Mutating a minibinder against a bacterial DUF2442 domain-containing protein

This site on a bacterial DUF2442 domain-containing protein mixes hydrophobic side chains, acidic groups and exposed backbone. A binder has to cover the greasy surface while finding partners for the polar groups it removes from water. All structures and binding outcomes here come from computation rather than experiment.

Target sequence: MEWDVIDVKVAGDFALVVRFQDGLQGAVKFSPSFFRGVFTHLANPPEFQKVHVVDGVVTWPGELDLAPDAMYAEIKRSGEWLLN

Starting binder, 74 residues: GPSRREVRAHIRAVLARRGVPSSSPYFLYREDGEPVLVLQNARVLVERPLPDDPEEMDRRIAEIIDEYEALEAQ

Here is the predicted structure of the unmutated complex.
């Protein structure tokens, strides 16, 4: 799928840089308010830094992921995905 | 149970049928072998497991979207 992620890197306190299979690249930026519910522990930098790619999807332990189709659509539109 | 790709395909299909923008965020995790759908923004959090049966899964996704939208509207 064009929205398959092939690379993810941590880009400072609570941001990611992602690259998609088609060459699109952009940032995912997390506001402090995003870290609620299942995401609460990711406000801890060592836990946030465990991010990796599984089968084209940005993922943390627990199979916790970010929707790659939504990510792709927003990064294509504006260059970044802001998560609140 | 269903793979994450299968679950995501169901979610995309239901979102499209409901006219939800393709950029609308959603999140998945797995707990005790079950996929769990998360819809959240700064004000609202809905987190519900999805069943294995495809028709029940689609119905449940639609219900989760309805719940999220109702809470957003408050």
């Amino acid at each position: 799928m064009e929205w398959d992620v092939i690379d993810v890197k941590v880009a400072g306190d609570f941001a990611l840089v992602v690259r998609f299979q088609d060459g699109l690249q952009g940032a995912v930026k997390f506001s402090p308010s995003f870290f609620r519910g299942v995401f609460t522990h990711l406000a801890n930098p060592p836990e946030f830094q465990k991010v990796h790619v599984v089968d084209g999807v940005v993922t943390w332990p627990g199979e916790l992921d970010l929707a790659p189709d939504a990510m792709y659509a927003e990064i294509k539109r504006s260059g970044e995905w802001l998560l609140n | 149970g269903p793979s994450r790709r299968e679950v995501r395909a169901h979610i995309r299909a239901v979102l499209a049928r409901r006219g939800v923008p393709s950029s609308s965020p959603y999140f998945l995790y797995r707990e005790d072998g079950e996929p769990v759908l998360v819809l959240q923004n700064a004000r609202v959090l809905v987190e519900r497991p999805l069943p294995d049966d495809p028709e029940e899964m689609d119905r449940r996704i639609a219900e989760i979207i309805d719940e999220y939208e109702a809470l957003e509207a408050q």

Each variant is compared with its parent, the best design so far. Residues belong to the binder unless marked as the target's.

1. Does the Ser22Ala variant bind better or worse than the starting design? Prediction: better, and it becomes the parent. Either side chain at this loop position only grazes target Asp69, Ala70 and Ala73, but nearby Pro25 gains contact with target Leu83. The benefit may come from how the loop settles.

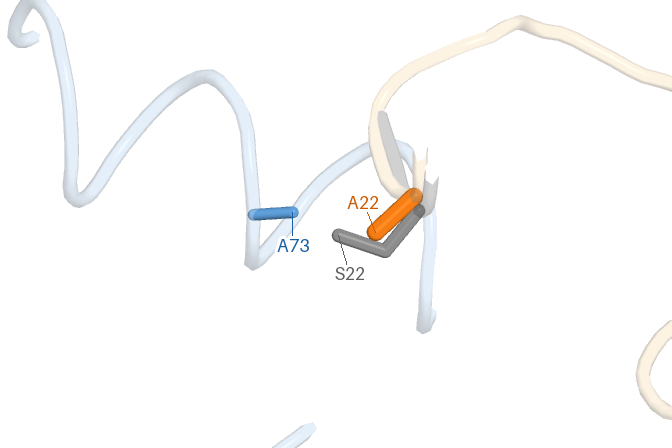
Ser22Ala beside target Ala73, with the old side chain gray, the new one orange and the target blue. Here and below, any dashes link polar atoms that lie close in one sampled model; the description keeps to bonds found in a majority of the models.

2. Which way does affinity move with Ser23Met? Prediction: sharply downward, so the parent stays. The loop serine rests against target Ala73 and Glu74, whereas methionine finds no lasting contact. Pro25 also leaves target Leu83, and Leu28 loses a hydrogen bond to target Asp65, suggesting that the disturbance spreads along the chain.

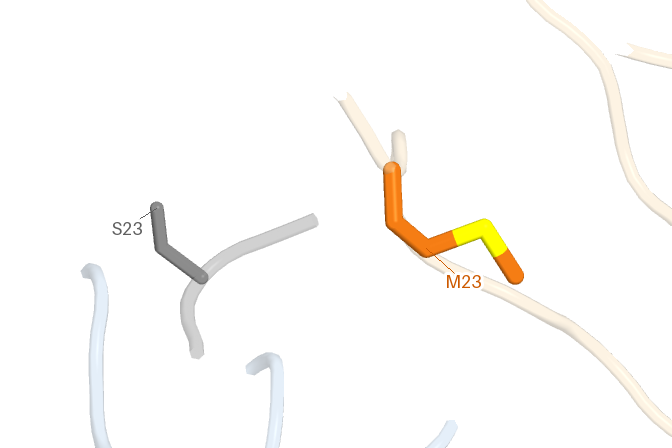
Ser23Met, with the old binder overlaid on the new pose and no target residue near enough to draw.

3. Would Tyr29Ala + Arg30Tyr make binding worse or better? Prediction: neither, and the parent stays. In the first strand, Ala29 keeps tyrosine's contact with target Val38 but not with target Leu64. Tyr30 gives up the salt bridge to target Glu63, and its backbone hydrogen bond moves from target Gly62 to Glu63. Gains elsewhere, including Glu47 against target Gly37, may offset the losses.

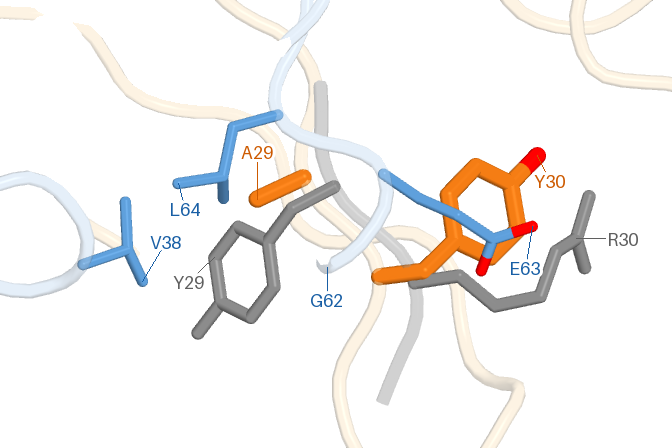
Tyr29Ala + Arg30Tyr with target Val38, Gly62, Glu63 and Leu64.

4. Does Phe27Tyr change binding strength? Prediction: yes, strength is sacrificed, and the parent stays. Both rings reach from the first strand to target Phe34, Phe39, Leu66 and Leu83. The added hydroxyl gains no hydrogen bond to the target and may be costly to bury among these hydrophobic groups. Neighboring Leu28 also loses a hydrogen bond to target Asp65.

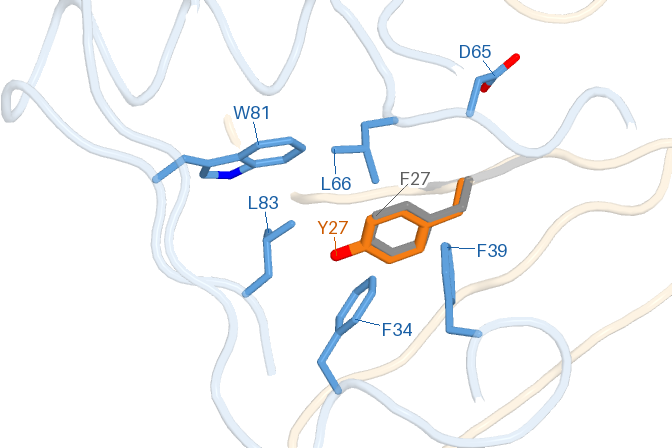
Phe27Tyr with target Phe34, Phe39, Asp65, Leu66, Trp81 and Leu83.

5. How does Val38Glu change binding? Prediction: it erodes binding severely, so the parent stays. The binder's Val38, in the second strand, only brushes the target's Val38. Glutamate also skims target Arg36 and Phe39 but forms no salt bridge, and Arg30 loses its backbone bond to target Gly62. An unpaired charge beside hydrophobic residues is a plausible cause.

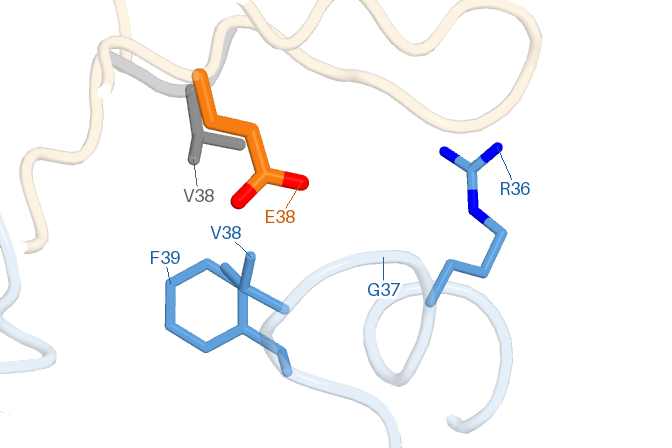
Binder Val38Glu with target Arg36, Gly37, Val38 and Phe39.

6. Consider Tyr26Trp + Glu47Arg. Does it raise, lower or preserve binding? Prediction: it lowers binding, and neither mutation is kept. In the loop, Trp26 reproduces tyrosine's contacts with target Ala67 and Asp69. In the third strand, Arg47 lies against target Val38 but lacks glutamate's hydrogen bond to that residue's backbone. This loss may matter, though the two effects cannot be separated.

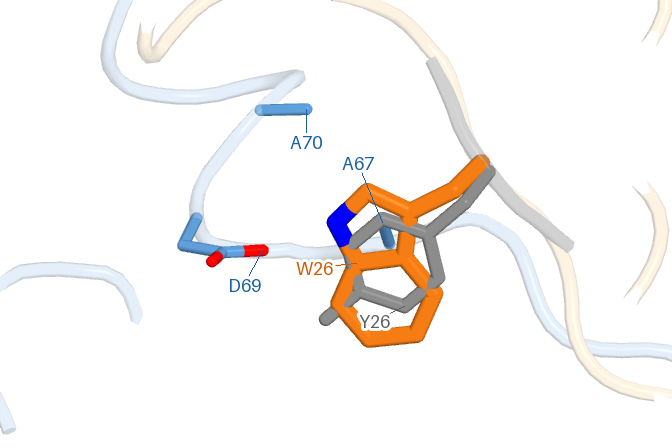
Tyr26Trp with target Ala67, Asp69 and Ala70.

7. Does the Arg12Pro + Asn41His variant bind better or worse than the parent? Prediction: worse, so it is set aside. Pro12 loses arginine's contact with target Trp3 and its salt bridge to target Asp69, and may distort the first helix. In the second strand, His41 trades a hydrogen bond to target Arg36 for one to target Asn84. Either mutation could be responsible.

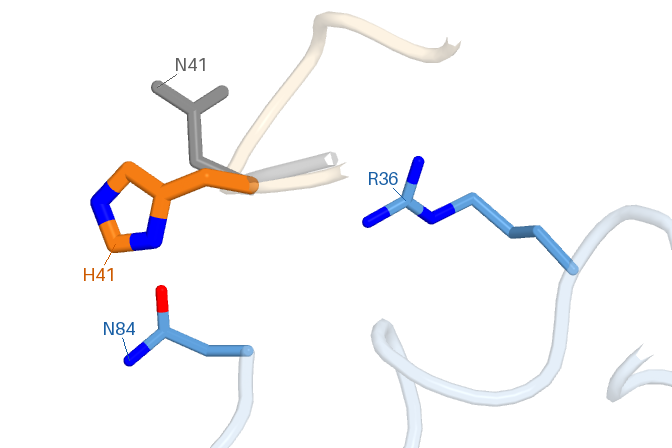
Asn41His with target Arg36 and Asn84.

8. Which way does affinity move with Asn41Leu? Prediction: downward, and the parent stays. Asn41 hydrogen-bonds through its backbone to target Arg36, while leucine makes only glancing contact with target Arg36, Leu82 and Asn84. The backbone of Ala42 takes over the bond, so asparagine may help by setting the local backbone shape.

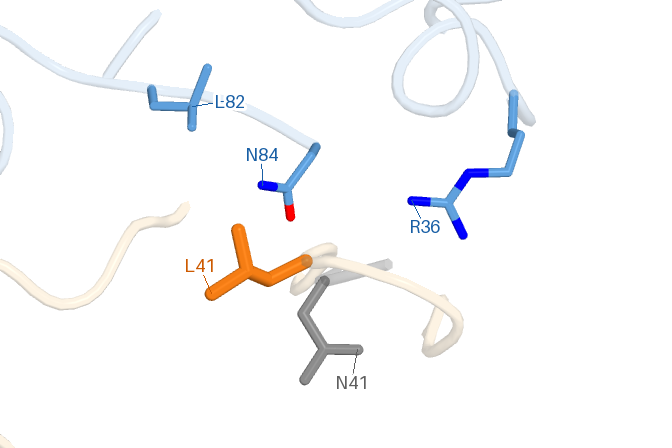
Asn41Leu with target Arg36, Leu82 and Asn84.

9. Would Arg8Phe make binding worse or better? Prediction: better, and this variant becomes the parent. In the first helix, arginine contacts target Val57 and Pro68 and forms a salt bridge with target Asp65. Phenylalanine lies against all three, plus target Ala67. Covering this largely nonpolar patch seems to outweigh losing the salt bridge and some backbone hydrogen bonds elsewhere.

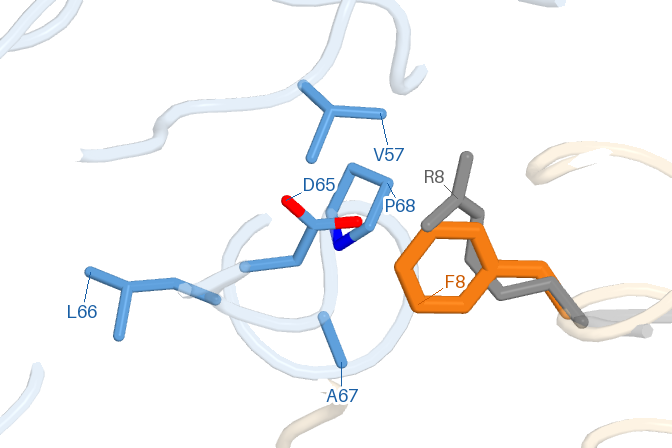
Arg8Phe with target Val57, Asp65, Leu66, Ala67 and Pro68.

10. Does Pro25Asp + Val38Ala change binding strength? Prediction: yes, much strength is sacrificed, and the parent stays. The loop proline sits against target Trp81 and Leu83, while aspartate scarcely reaches the tryptophan. Ala38 loses valine's light contacts with target Val38 and Phe39, and Tyr26 loses its backbone bond to target Ala67. Both mutations remove hydrophobic surface, so both may contribute.

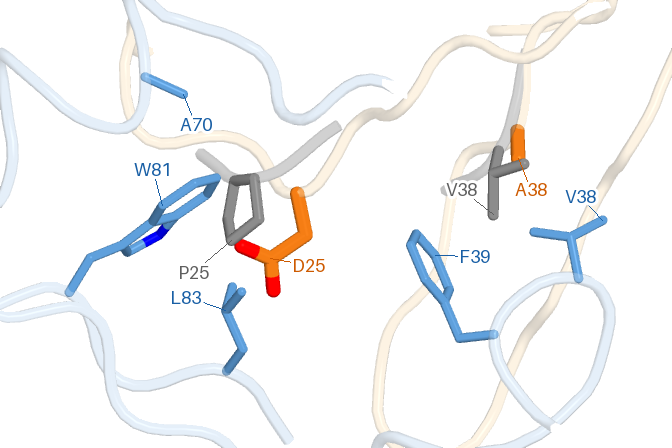
Pro25Asp + Val38Ala with target Val38, Phe39, Ala70, Trp81 and Leu83.

11. How does Leu15Arg + Tyr29Ala change binding? Prediction: it boosts binding, and both mutations enter the parent. In the first helix, Leu15 has no stable target contact and Arg15 merely grazes target Ala70. Ala29 keeps contact with target Val38 and gives up target Leu64. Meanwhile Arg30 pairs its backbone with that of target Glu63, Leu45 meets target Arg36, and Glu47 meets target Gly37. A smaller residue 29 may let the sheet settle closer, but neither mutation is tested alone.

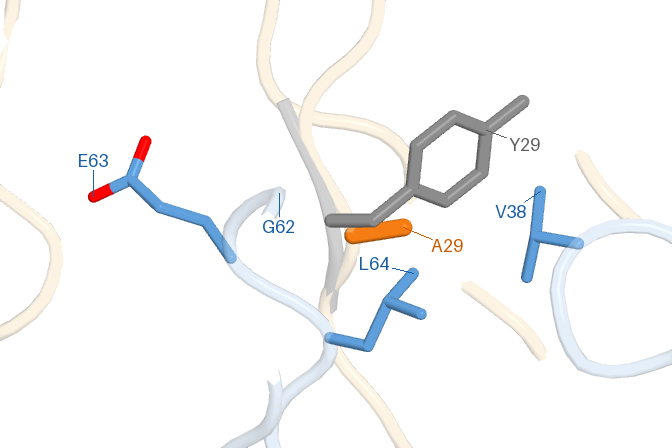
Tyr29Ala with target Val38, Gly62, Glu63 and Leu64.

12. Consider Phe8Tyr. Does it raise, lower or preserve binding? Prediction: it roughly preserves binding, and Phe8 stays. Tyrosine still covers target Asp65, Ala67 and Pro68 and adds a hydrogen bond to the aspartate, but loses contact with target Val57. The exchange appears about even.

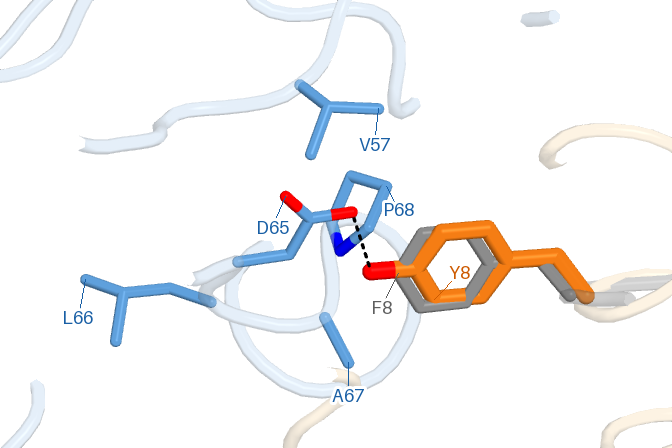
Phe8Tyr with target Val57, Asp65, Leu66, Ala67 and Pro68.

13. Does the Ser23Trp variant bind better or worse than the parent? Prediction: about the same, so Ser23 stays. Tryptophan retains the contacts with target Ala73 and Glu74 and extends to target Arg77. Size alone therefore seems not to explain the methionine result in an earlier parent. Staying against this target helix may matter more.

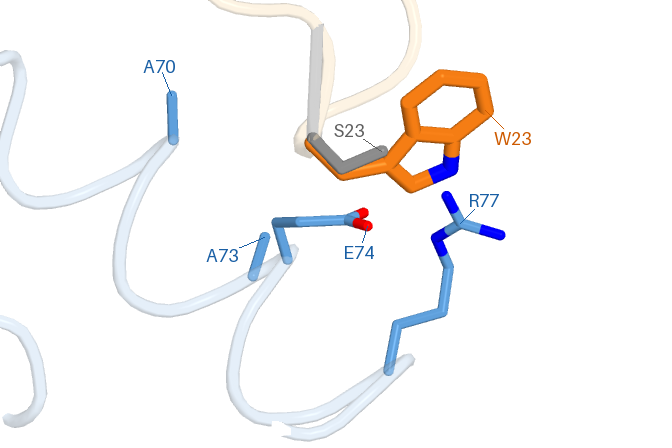
Ser23Trp with target Ala70, Ala73, Glu74 and Arg77.

14. Which way does affinity move with Asn41Leu in the present parent? Prediction: steeply downward, and Asn41 stays. The backbone bond to target Arg36 again passes to Ala42, while Pro25 leaves target Leu83 and Glu47 leaves target Gly37. The penalty exceeds that in variant 8, perhaps because this parent's sheet sits differently.

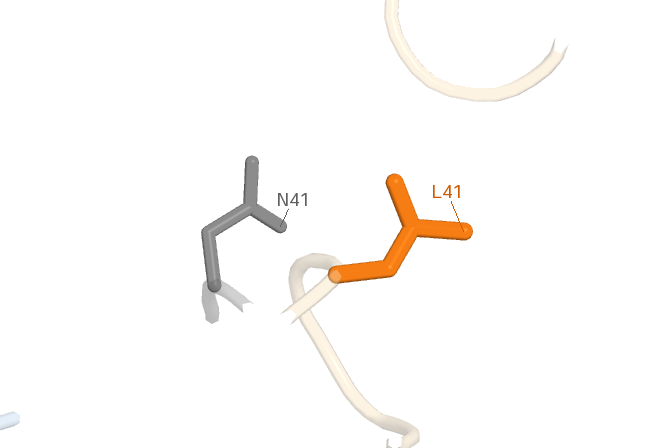
Asn41Leu, with the old binder overlaid on the new pose and no target residue near enough to draw.

15. Would Phe27Tyr + Gln40His make binding worse or better? Prediction: neither, so the parent stays. Tyr27 keeps phenylalanine's hydrophobic partners. In the second strand, His40 still rests on target Phe34, but replaces glutamine's hydrogen bonds to the backbone of target Phe34 and Asn84 with one to target Arg36. Histidine may offset the cost of tyrosine in variant 4, or the newer parent may tolerate tyrosine better.

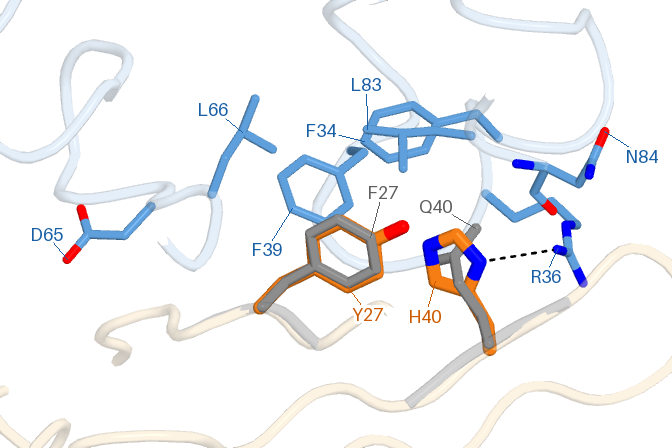
Phe27Tyr + Gln40His with target Phe34, Arg36, Phe39, Asp65, Leu66, Leu83 and Asn84.

16. Does Tyr26Glu change binding strength? Prediction: yes, a great deal is sacrificed, and the parent stays. Glutamate keeps the backbone bond and contact with target Ala67, but loses the ring's contacts with target Asp69 and Ala70 and the hydrogen bond to that aspartate. Lost packing and repulsion between the two acids probably both contribute.

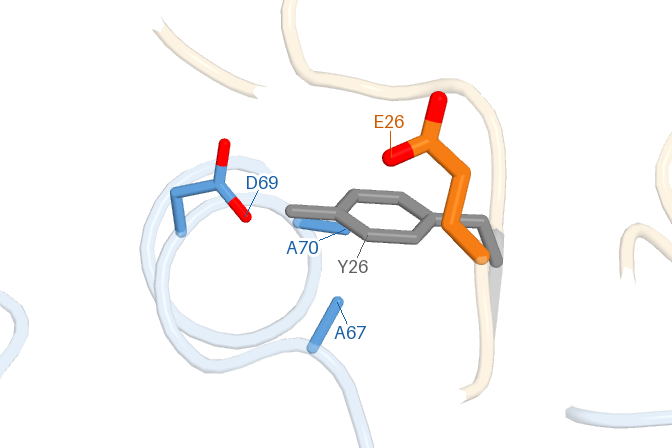
Tyr26Glu with target Ala67, Asp69 and Ala70.

The best design overall is variant 11, which carries Arg8Phe + Leu15Arg + Ser22Ala + Tyr29Ala. It is predicted to bind far better than the start, with a confidently modelled interface.

Final sequence: GPSRREVFAHIRAVRARRGVPASSPYFLAREDGEPVLVLQNARVLVERPLPDDPEEMDRRIAEIIDEYEALEAQ

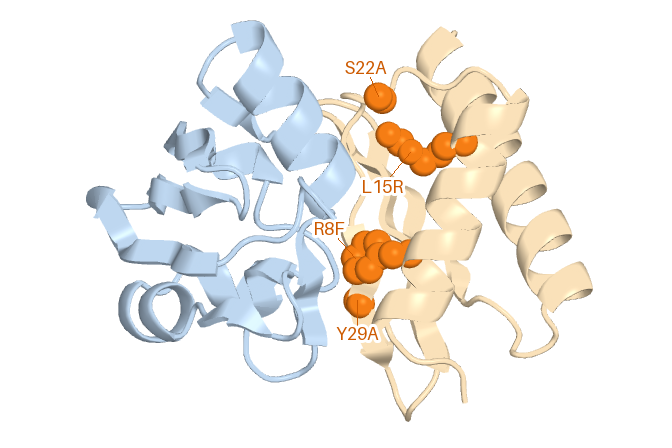
The final complex, with the target pale blue, the binder pale orange and side chains that differ from the start as orange spheres.

The predictions favor a binder that pairs its backbone with the target's, joining Tyr26, Leu28 and Arg30 to target Ala67, Asp65 and Glu63, respectively. Around that seam they favor aromatic rings: phenylalanine or tyrosine at position 8 over target Ala67 and Pro68, tyrosine at 26 beside target Asp69, and phenylalanine at 27 in the hydrophobic cluster. Pro25 covers target Trp81 and Leu83, while Arg4, Arg12 and Arg30 face the target's acids. The models also prefer alanine at 22, asparagine at 41, serine or tryptophan at 23, and Ala29 together with Arg15.

They disfavor glutamate at 26 or 38, methionine at 23, leucine at 41 and tyrosine alone at 27. Proline at 12, aspartate at 25 and arginine at 47 also merit caution, though each is tested only alongside another mutation.